# Designing a minibinder against a DUF465 helix

A phenylalanine juts from a helix of the DUF465 domain-containing protein of *Desulfonatronovibrio*, its greasy ring surrounded by polar asparagine and glutamine side chains. Farther along, the same face offers leucine, valine and another phenylalanine, edged with charged residues. This stretch was the site for a 75-residue minibinder.

Target sequence: MTNLPTEESAPDEIELIKKKMEDFLNQKKECQKRVRKLMAAEDPSQGIFHNQEIFALQQDSLRLEVEAEFCRKKINRLSLGYES

Starting binder: NNYRFRMKKQLIKKNIKLLTRFVKEKLKDDPKVVKAVDDIETSVLAAAGSLTEGQEDQLDKVLLKKLKKVLKKLP

In silico complex, binder last:
Amino acid sequence: MTNLPTEESAPDEIELIKKKMEDFLNQKKECQKRVRKLMAAEDPSQGIFHNQEIFALQQDSLRLEVEAEFCRKKINRLSLGYES
Amino acid sequence: NNYRFRMKKQLIKKNIKLLTRFVKEKLKDDPKVVKAVDDIETSVLAAAGSLTEGQEDQLDKVLLKKLKKVLKKLP
Repeated sequence: MTNLPTEESAPDEIELIKKKMEDFLNQKKECQKRVRKLMAAEDPSQGIFHNQEIFALQQDSLRLEVEAEFCRKKINRLSLGYES
Repeated sequence: NNYRFRMKKQLIKKNIKLLTRFVKEKLKDDPKVVKAVDDIETSVLAAAGSLTEGQEDQLDKVLLKKLKKVLKKLP
């Protein structure tokens, strides 16, 4: 039986956000892998390019990195002060 | 190939605006932060207008670095 009024204390919330941050970073890595595959499939001599898909994936990669930074900031805030 | 590079510039500028809009929406309750992100957008868009070939990836890194600096200073 737990003595805490909630089972989802700040340490549990920090761990949940860390997993969310890791998921964002993993999704970013997958976007970057797909960009590398698309670039490798380009053939300028035959006019084969994937510009729109590459830039859409690069936008997702940027957004995912920013999402991870928001998670990191929230983790730091919760770690420094349960009273703030 | 000038055409291809000009298309890349348009996409880069679009990506800058989409990312800063995303950040401003998340932080809209803090006008000083919104102003700082607007200033970053203006600066990075001006740099995008002066891009030469081979500098595209560096601009994304500069944008992210500036935005991360703003996020680091949040309470």

The binder initially laid helix 1 along the target from Phe49 to Phe70, while helix 3 and its tail ran from the target's Leu62 to Lys73. A script chose substitutions in the binder, building each variant on the best design so far, the incumbent. All structures and binding outcomes here came from a prediction model and were not measured.

## Around the target's Val66 and Phe70

With Phe22→Asp + Leu74→Trp in place, predicted binding fell sharply. Phe22 had rested against the target's Arg63, Val66 and Glu67, whereas aspartate found no lasting partner. Trp74 kept the leucine's contacts with target Lys73, so the likelier cause was trading a ring for a short acid beside Glu67.

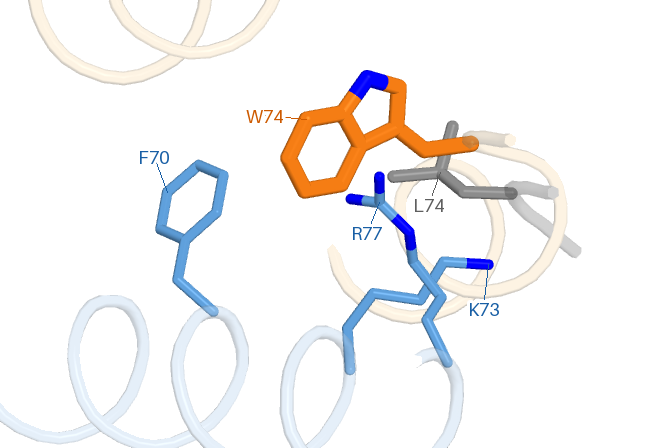
Leu74→Trp near target Phe70, Lys73 and Arg77, with the old side chain gray, the new one orange and target residues blue. Here and below, any dashes link polar atoms that lie close in one sampled model; some don't hold up in repeat predictions, and the text doesn't count them.

In the Asn15→Ala + Phe22→Gly + Lys26→Asp variant, the modelled interaction was greatly weakened, and no reliable complex emerged. The substitutions removed the amide that hydrogen-bonded to the target's Phe55 backbone, the ring on its Val66 and the lysine paired with its Glu67. Any could have mattered.

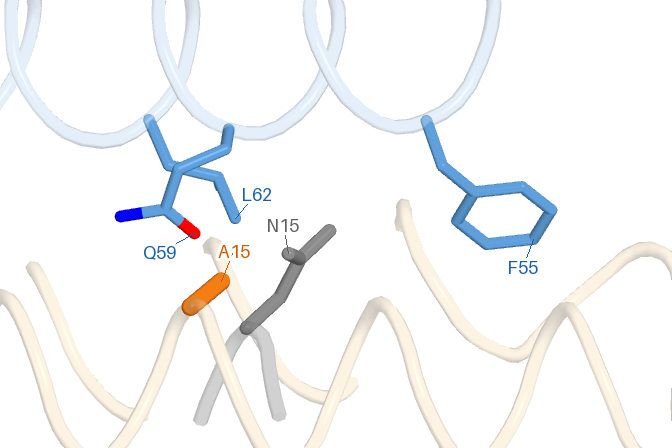
Asn15→Ala, overlaid on the earlier design's pose, with target Phe55, Gln59 and Leu62.

The Val23→Glu + Leu27→Phe variant was predicted to lose much of its affinity and could not be placed with confidence. Val23 had grazed the target's Val66 and Phe70, and Leu27 had leaned on Phe70. A charge may have been unwelcome beside that nonpolar patch.

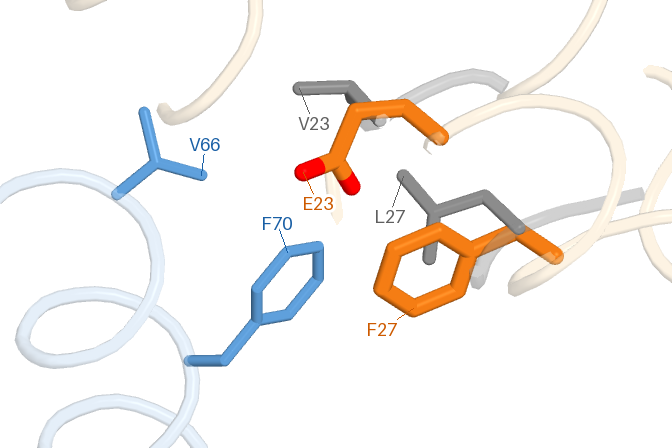
Leu27→Phe and Val23→Glu, superimposed on the earlier pose, with target Val66 and Phe70.

With Arg4→Phe + Leu71→Tyr + Lys72→Asn, the binder likely ranked far below the incumbent, and its position was uncertain. Arg4 had lain against target Phe49, Leu71 against Glu69 and Phe70, and Lys72 had only brushed Lys73. Tyrosine might have been too bulky, but both ends of the interface changed together.

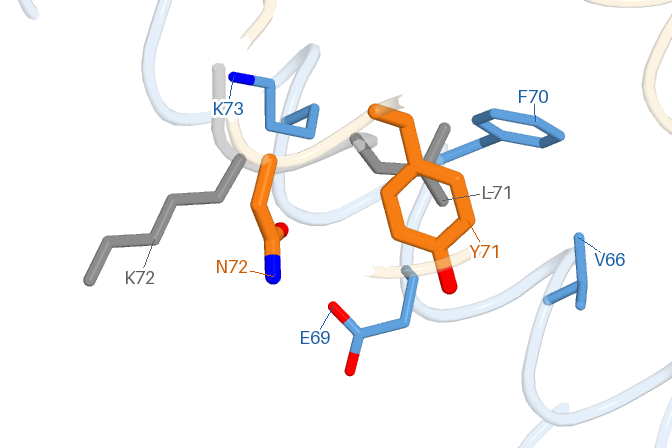
Leu71→Tyr and Lys72→Asn beside target Val66, Glu69, Phe70 and Lys73.

## Helix 1 and the face around Phe55

Leu18→Phe + Gly49→Asp + Asp57→Glu left predicted affinity about level, and the incumbent stayed. Phe18 kept the contact with target Gln59 and reached Arg63, but the binder's Leu19 lost Arg63 and its Asn15 lost the backbone hydrogen bond, perhaps cancelling the gain. Binder positions 49 and 57 made no steady contact before or after.

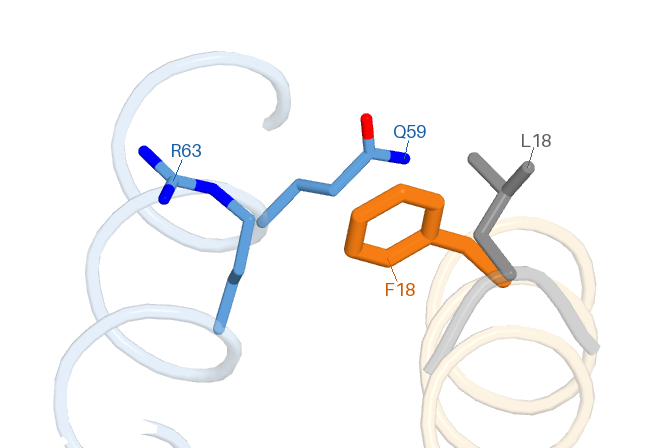
Leu18→Phe next to target Gln59 and Arg63.

With Arg4→Gln + Leu11→His in place, predicted binding rose, and this became the incumbent. Gln4 still lay against target Phe49 and added a hydrogen bond to Asn51, while His11 took over the leucine's contact with Phe55. An amide and a polar ring plausibly suited this mix of aromatic and polar surface, though their contributions were not separated.

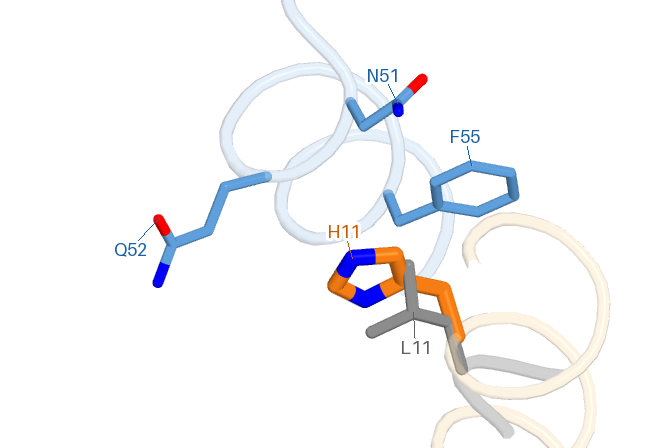
Leu11→His among target Asn51, Gln52 and Phe55.

In the Met7→Ile + Asn15→Gln + Lys26→Glu variant, the computed interaction was much weaker, with no trustworthy binding arrangement. Met7 had scarcely reached target Asn51. However, the amide bonded to the target's Phe55 backbone was lengthened, and the salt-bridge partner of its Glu67 became a like charge, either of which could have been disruptive.

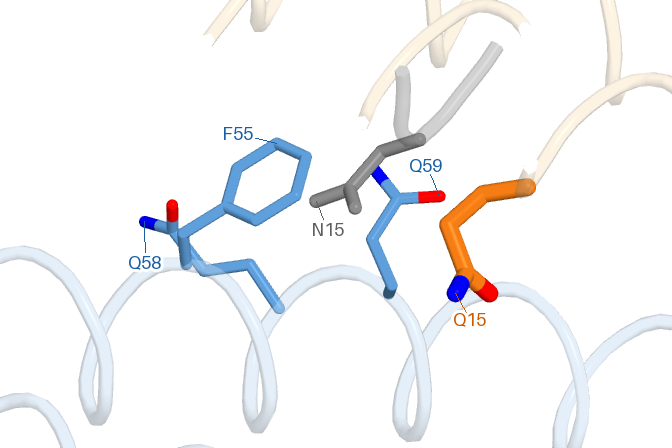
Asn15→Gln facing target Phe55, Gln58 and Gln59.

The Gln4→Arg + His11→Arg + Phe22→Tyr variant suffered a large loss of predicted affinity. Arg4 gave up the hydrogen bond to target Asn51, while Arg11 still touched Phe55. Tyr22 gained a hydrogen bond to target Glu67 but left Val66, suggesting that a new polar contact need not repay lost nonpolar packing.

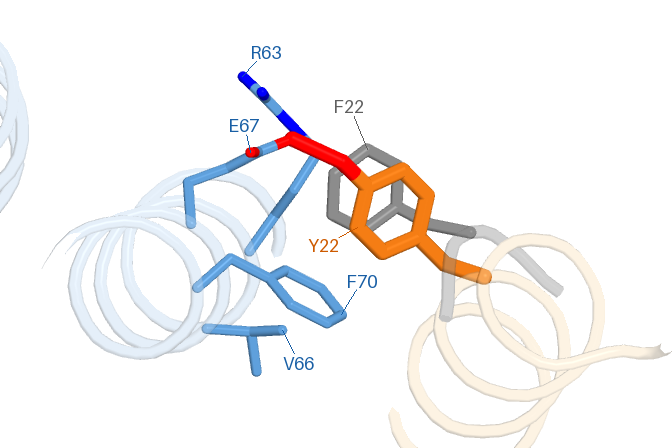
Phe22→Tyr with target Arg63, Val66, Glu67 and Phe70.

## Both helices around the target's Leu62

With Ile12→Met + Leu64→Asn + Lys68→Leu, the binder likely ranked well below the incumbent, and the model could not settle on a complex. Ile12 had touched target Phe55, Leu64 had covered Leu62 and Glu65, and Lys68 had formed a salt bridge with Glu65. The helix 3 substitutions put a polar group by a greasy residue and a greasy one by an acid, probably a poor match.

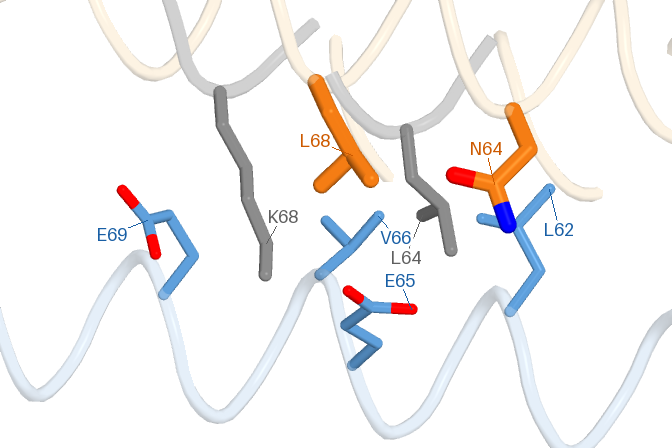
Leu64→Asn and Lys68→Leu opposite target Leu62, Glu65, Val66 and Glu69.

Asn15→Gln + Lys26→Glu + Asp60→Arg raised predicted affinity, and all three were carried forward. Gln15 retained the backbone hydrogen bond to target Phe55, packed against that residue and added a hydrogen bond to Gln58. Arg60 also bonded to Gln58 while keeping contact with Leu62. Glu26 stayed on target Phe70 without the salt bridge. Because Gln15 and Glu26 had fared badly alongside Ile7, the long reach of Arg60 may have helped, although it was never tested alone.

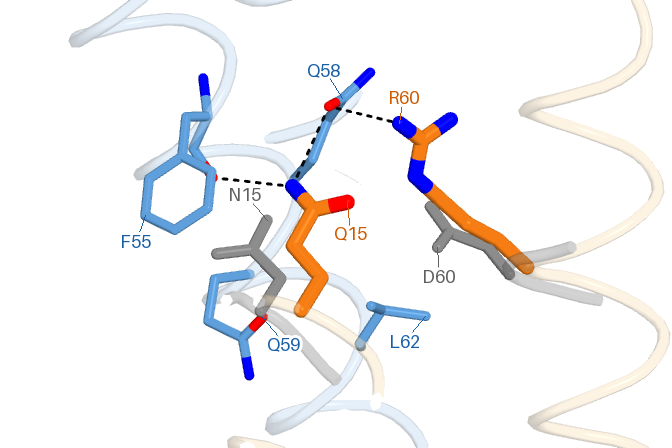
Asn15→Gln and Asp60→Arg around target Phe55, Gln58, Gln59 and Leu62.

With Phe22→Trp + Glu26→His + Arg60→Thr in place, predicted binding dropped steeply and the docking became unreliable. Phe22 had spanned target Arg63, Val66, Glu67 and Phe70, with Glu26 also on Phe70. Larger rings may have crowded that patch, and threonine was probably too short to replace the arginine's bond to target Gln58.

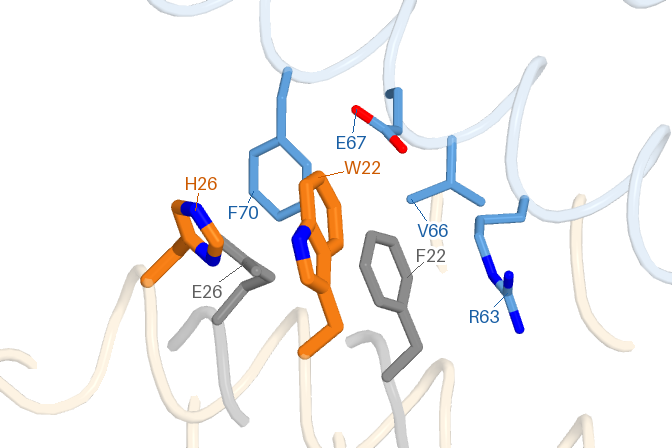
Phe22→Trp and Glu26→His alongside target Arg63, Val66, Glu67 and Phe70.

In the His11→Leu + Leu18→Ala + Arg60→Gln variant, the modelled interaction was severely weakened. Leu11 preserved the contacts with target Asn51 and Phe55, but Ala18 hardly reached Gln59 and Gln60 no longer bonded to Gln58. The binder's Gln15 also lost its backbone hydrogen bond, so the shorter side chains seemed to loosen the middle of the interface.

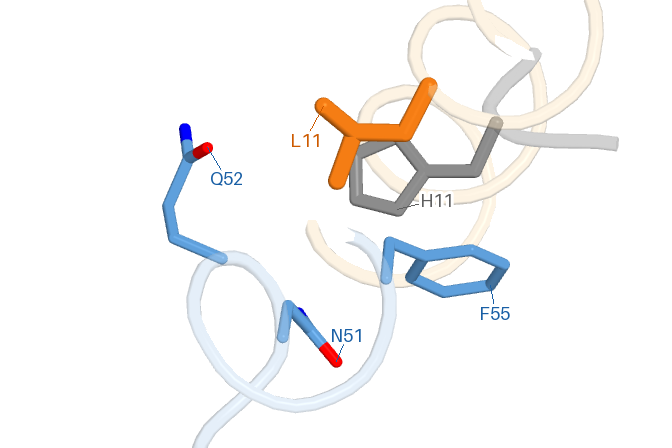
His11→Leu near target Asn51, Gln52 and Phe55.

## Along the site from Phe49 to Lys73

The Gln4→Tyr + Lys14→Ile + Leu27→Phe variant roughly matched the incumbent's predicted affinity and was not kept. Tyr4 stayed on target Phe49, exchanging the hydrogen bond to Asn51 for one to Glu42. Ile14 and Phe27 maintained the contacts with target Phe55 and Phe70, respectively. This tolerance of Phe27 pointed toward Glu23 as the earlier problem, albeit in a different background.

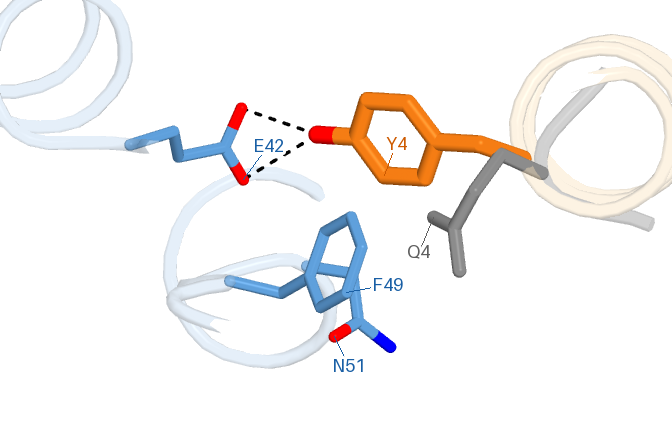
Gln4→Tyr with target Glu42, Phe49 and Asn51.

With Gln15→Arg + Phe22→Lys, the binder likely fell far behind the incumbent, and no convincing complex formed. Arginine replaced the amide bonded to target Phe55 and Gln58, and lysine replaced the ring over Val66. Long, charged chains presumably fitted one or both spots badly.

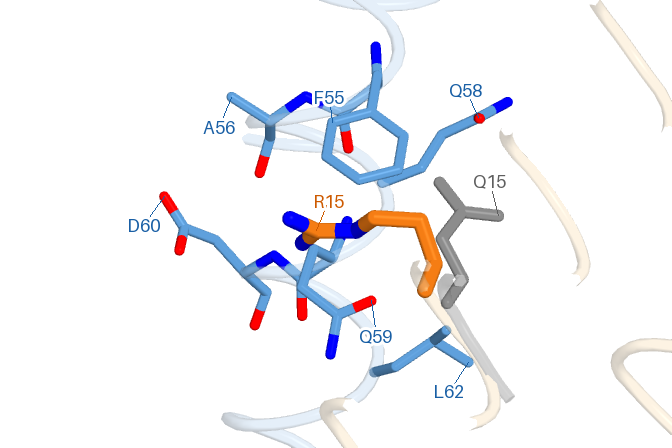
Gln15→Arg, laid onto the earlier pose, with target Phe55, Ala56, Gln58, Gln59, Asp60 and Leu62.

Lys14→Arg + Gln15→Asn + Leu64→Lys cut predicted affinity heavily and left the binder's placement in doubt. Lys14 had touched target Phe55. Asparagine had served at position 15 before, though without bonding to target Gln58, so the charge introduced against the target's Leu62 was perhaps the stronger suspect.

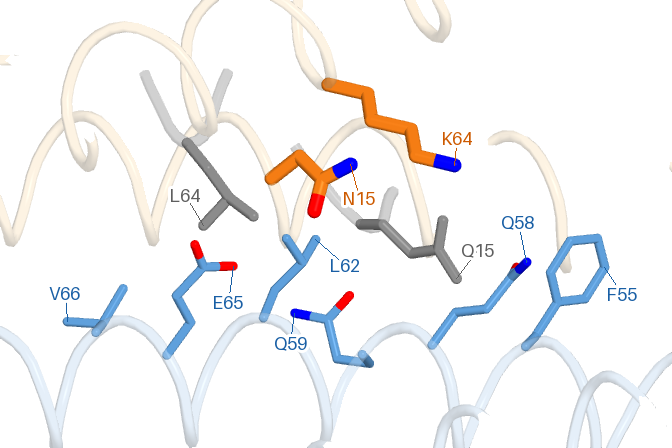
Gln15→Asn and Leu64→Lys across from target Phe55, Gln58, Gln59, Leu62, Glu65 and Val66.

With Met7→Ile + Leu18→Asn + Leu71→Ile in place, predicted binding improved, giving a new incumbent. Asn18 added a hydrogen bond to target Gln59, which leucine could only lean on. Ile71 kept target Glu69 and Phe70 and also reached Lys73. Ile7 touched target Asn51 as methionine had, so it was evidently not harmful in every setting.

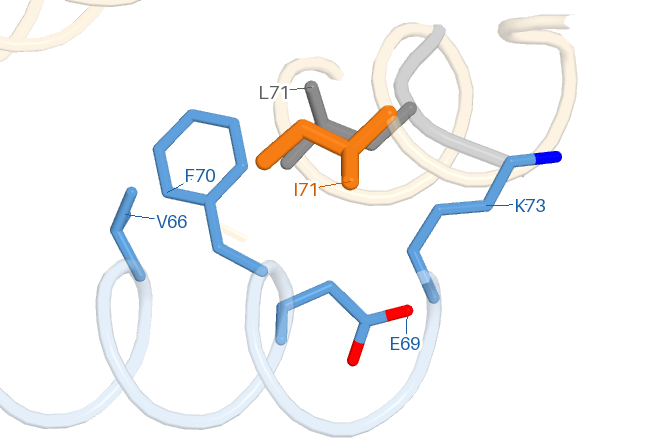
Leu71→Ile against target Val66, Glu69, Phe70 and Lys73.

In the His11→Leu + Asn18→Leu + Ile71→Leu variant, the computed interaction was weakened. Leu11 kept the histidine's partners, but Leu18 could not hydrogen-bond to target Gln59. Leu71 lost contact with target Lys73, as did the backbone of the binder's Lys72. This supported a role for Asn18 or Ile71 without excluding His11.

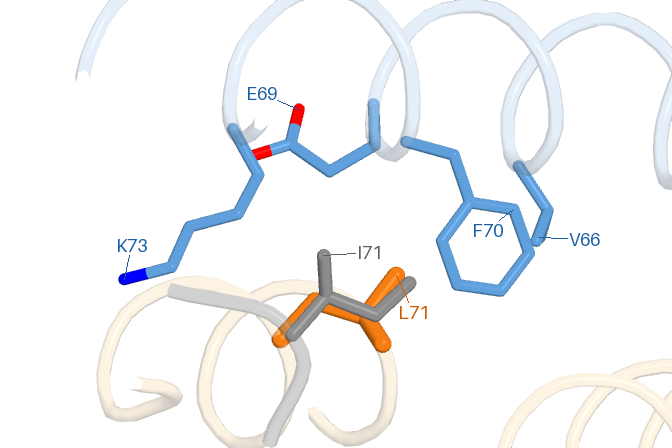
Ile71→Leu beside target Val66, Glu69, Phe70 and Lys73.

The Asn18→Leu + Leu64→Lys + Ile71→Glu variant was predicted to lose a great deal of affinity, with no dependable pose. Besides removing the amide paired with target Gln59, it put charges where nonpolar side chains had covered the target's Leu62 and Phe70. Glu71 may also have been repelled by target Glu69.

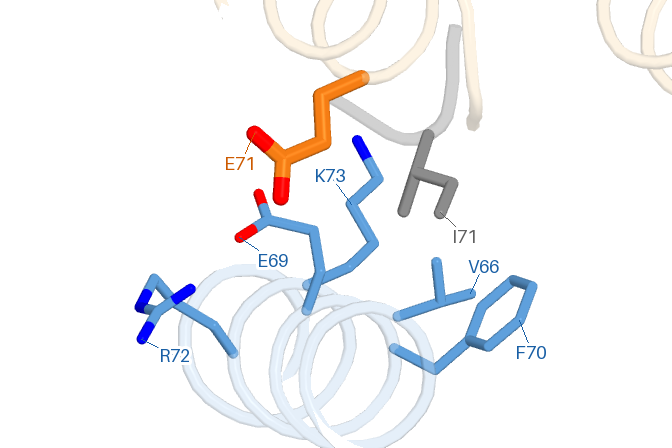
Ile71→Glu, overlaid on the earlier pose, with target Val66, Glu69, Phe70, Arg72 and Lys73.

## What this target wants from a binder

The best design carried Arg4→Gln + Met7→Ile + Leu11→His + Asn15→Gln + Leu18→Asn + Lys26→Glu + Asp60→Arg + Leu71→Ile. Its predicted binding was far better than the starting binder's, and its interface was modelled with confidence.

Final binder: NNYQFRIKKQHIKKQIKNLTRFVKEELKDDPKVVKAVDDIETSVLAAAGSLTEGQEDQLRKVLLKKLKKVIKKLP

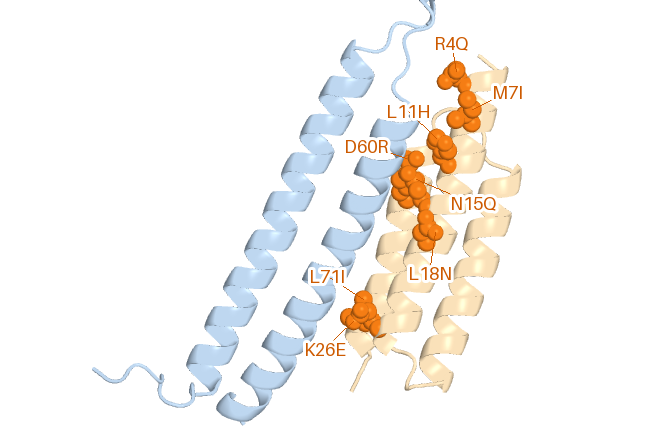
The final complex, with the target pale blue, the binder pale orange and side chains that differ from the start as orange spheres.

Around the target's Phe55, the predictions favored hydrogen-bonding side chains: Gln4 for target Asn51, Gln15 for the Phe55 backbone and Gln58, Arg60 for Gln58, and Asn18 for Gln59. The binder's His11 lay against Phe55 itself.

Farther along, they favored nonpolar cover: Leu19 and Leu64 on the target's Leu62, Phe22 and Val23 on its Val66, and Leu27 and Ile71 on its Phe70. The binder's Lys68 paired with target Glu65, and its tail made backbone hydrogen bonds to Lys73 and Arg77. Binder positions 4, 14 and 27 accepted some variation, and the original salt bridge to target Glu67 appeared dispensable.

Since substitutions always came in groups, the cautions are inferences. The predictions argued against replacing Phe22, even with another aromatic residue, making Leu64 polar, placing acids at binder positions 23 or 71, and shortening Arg60.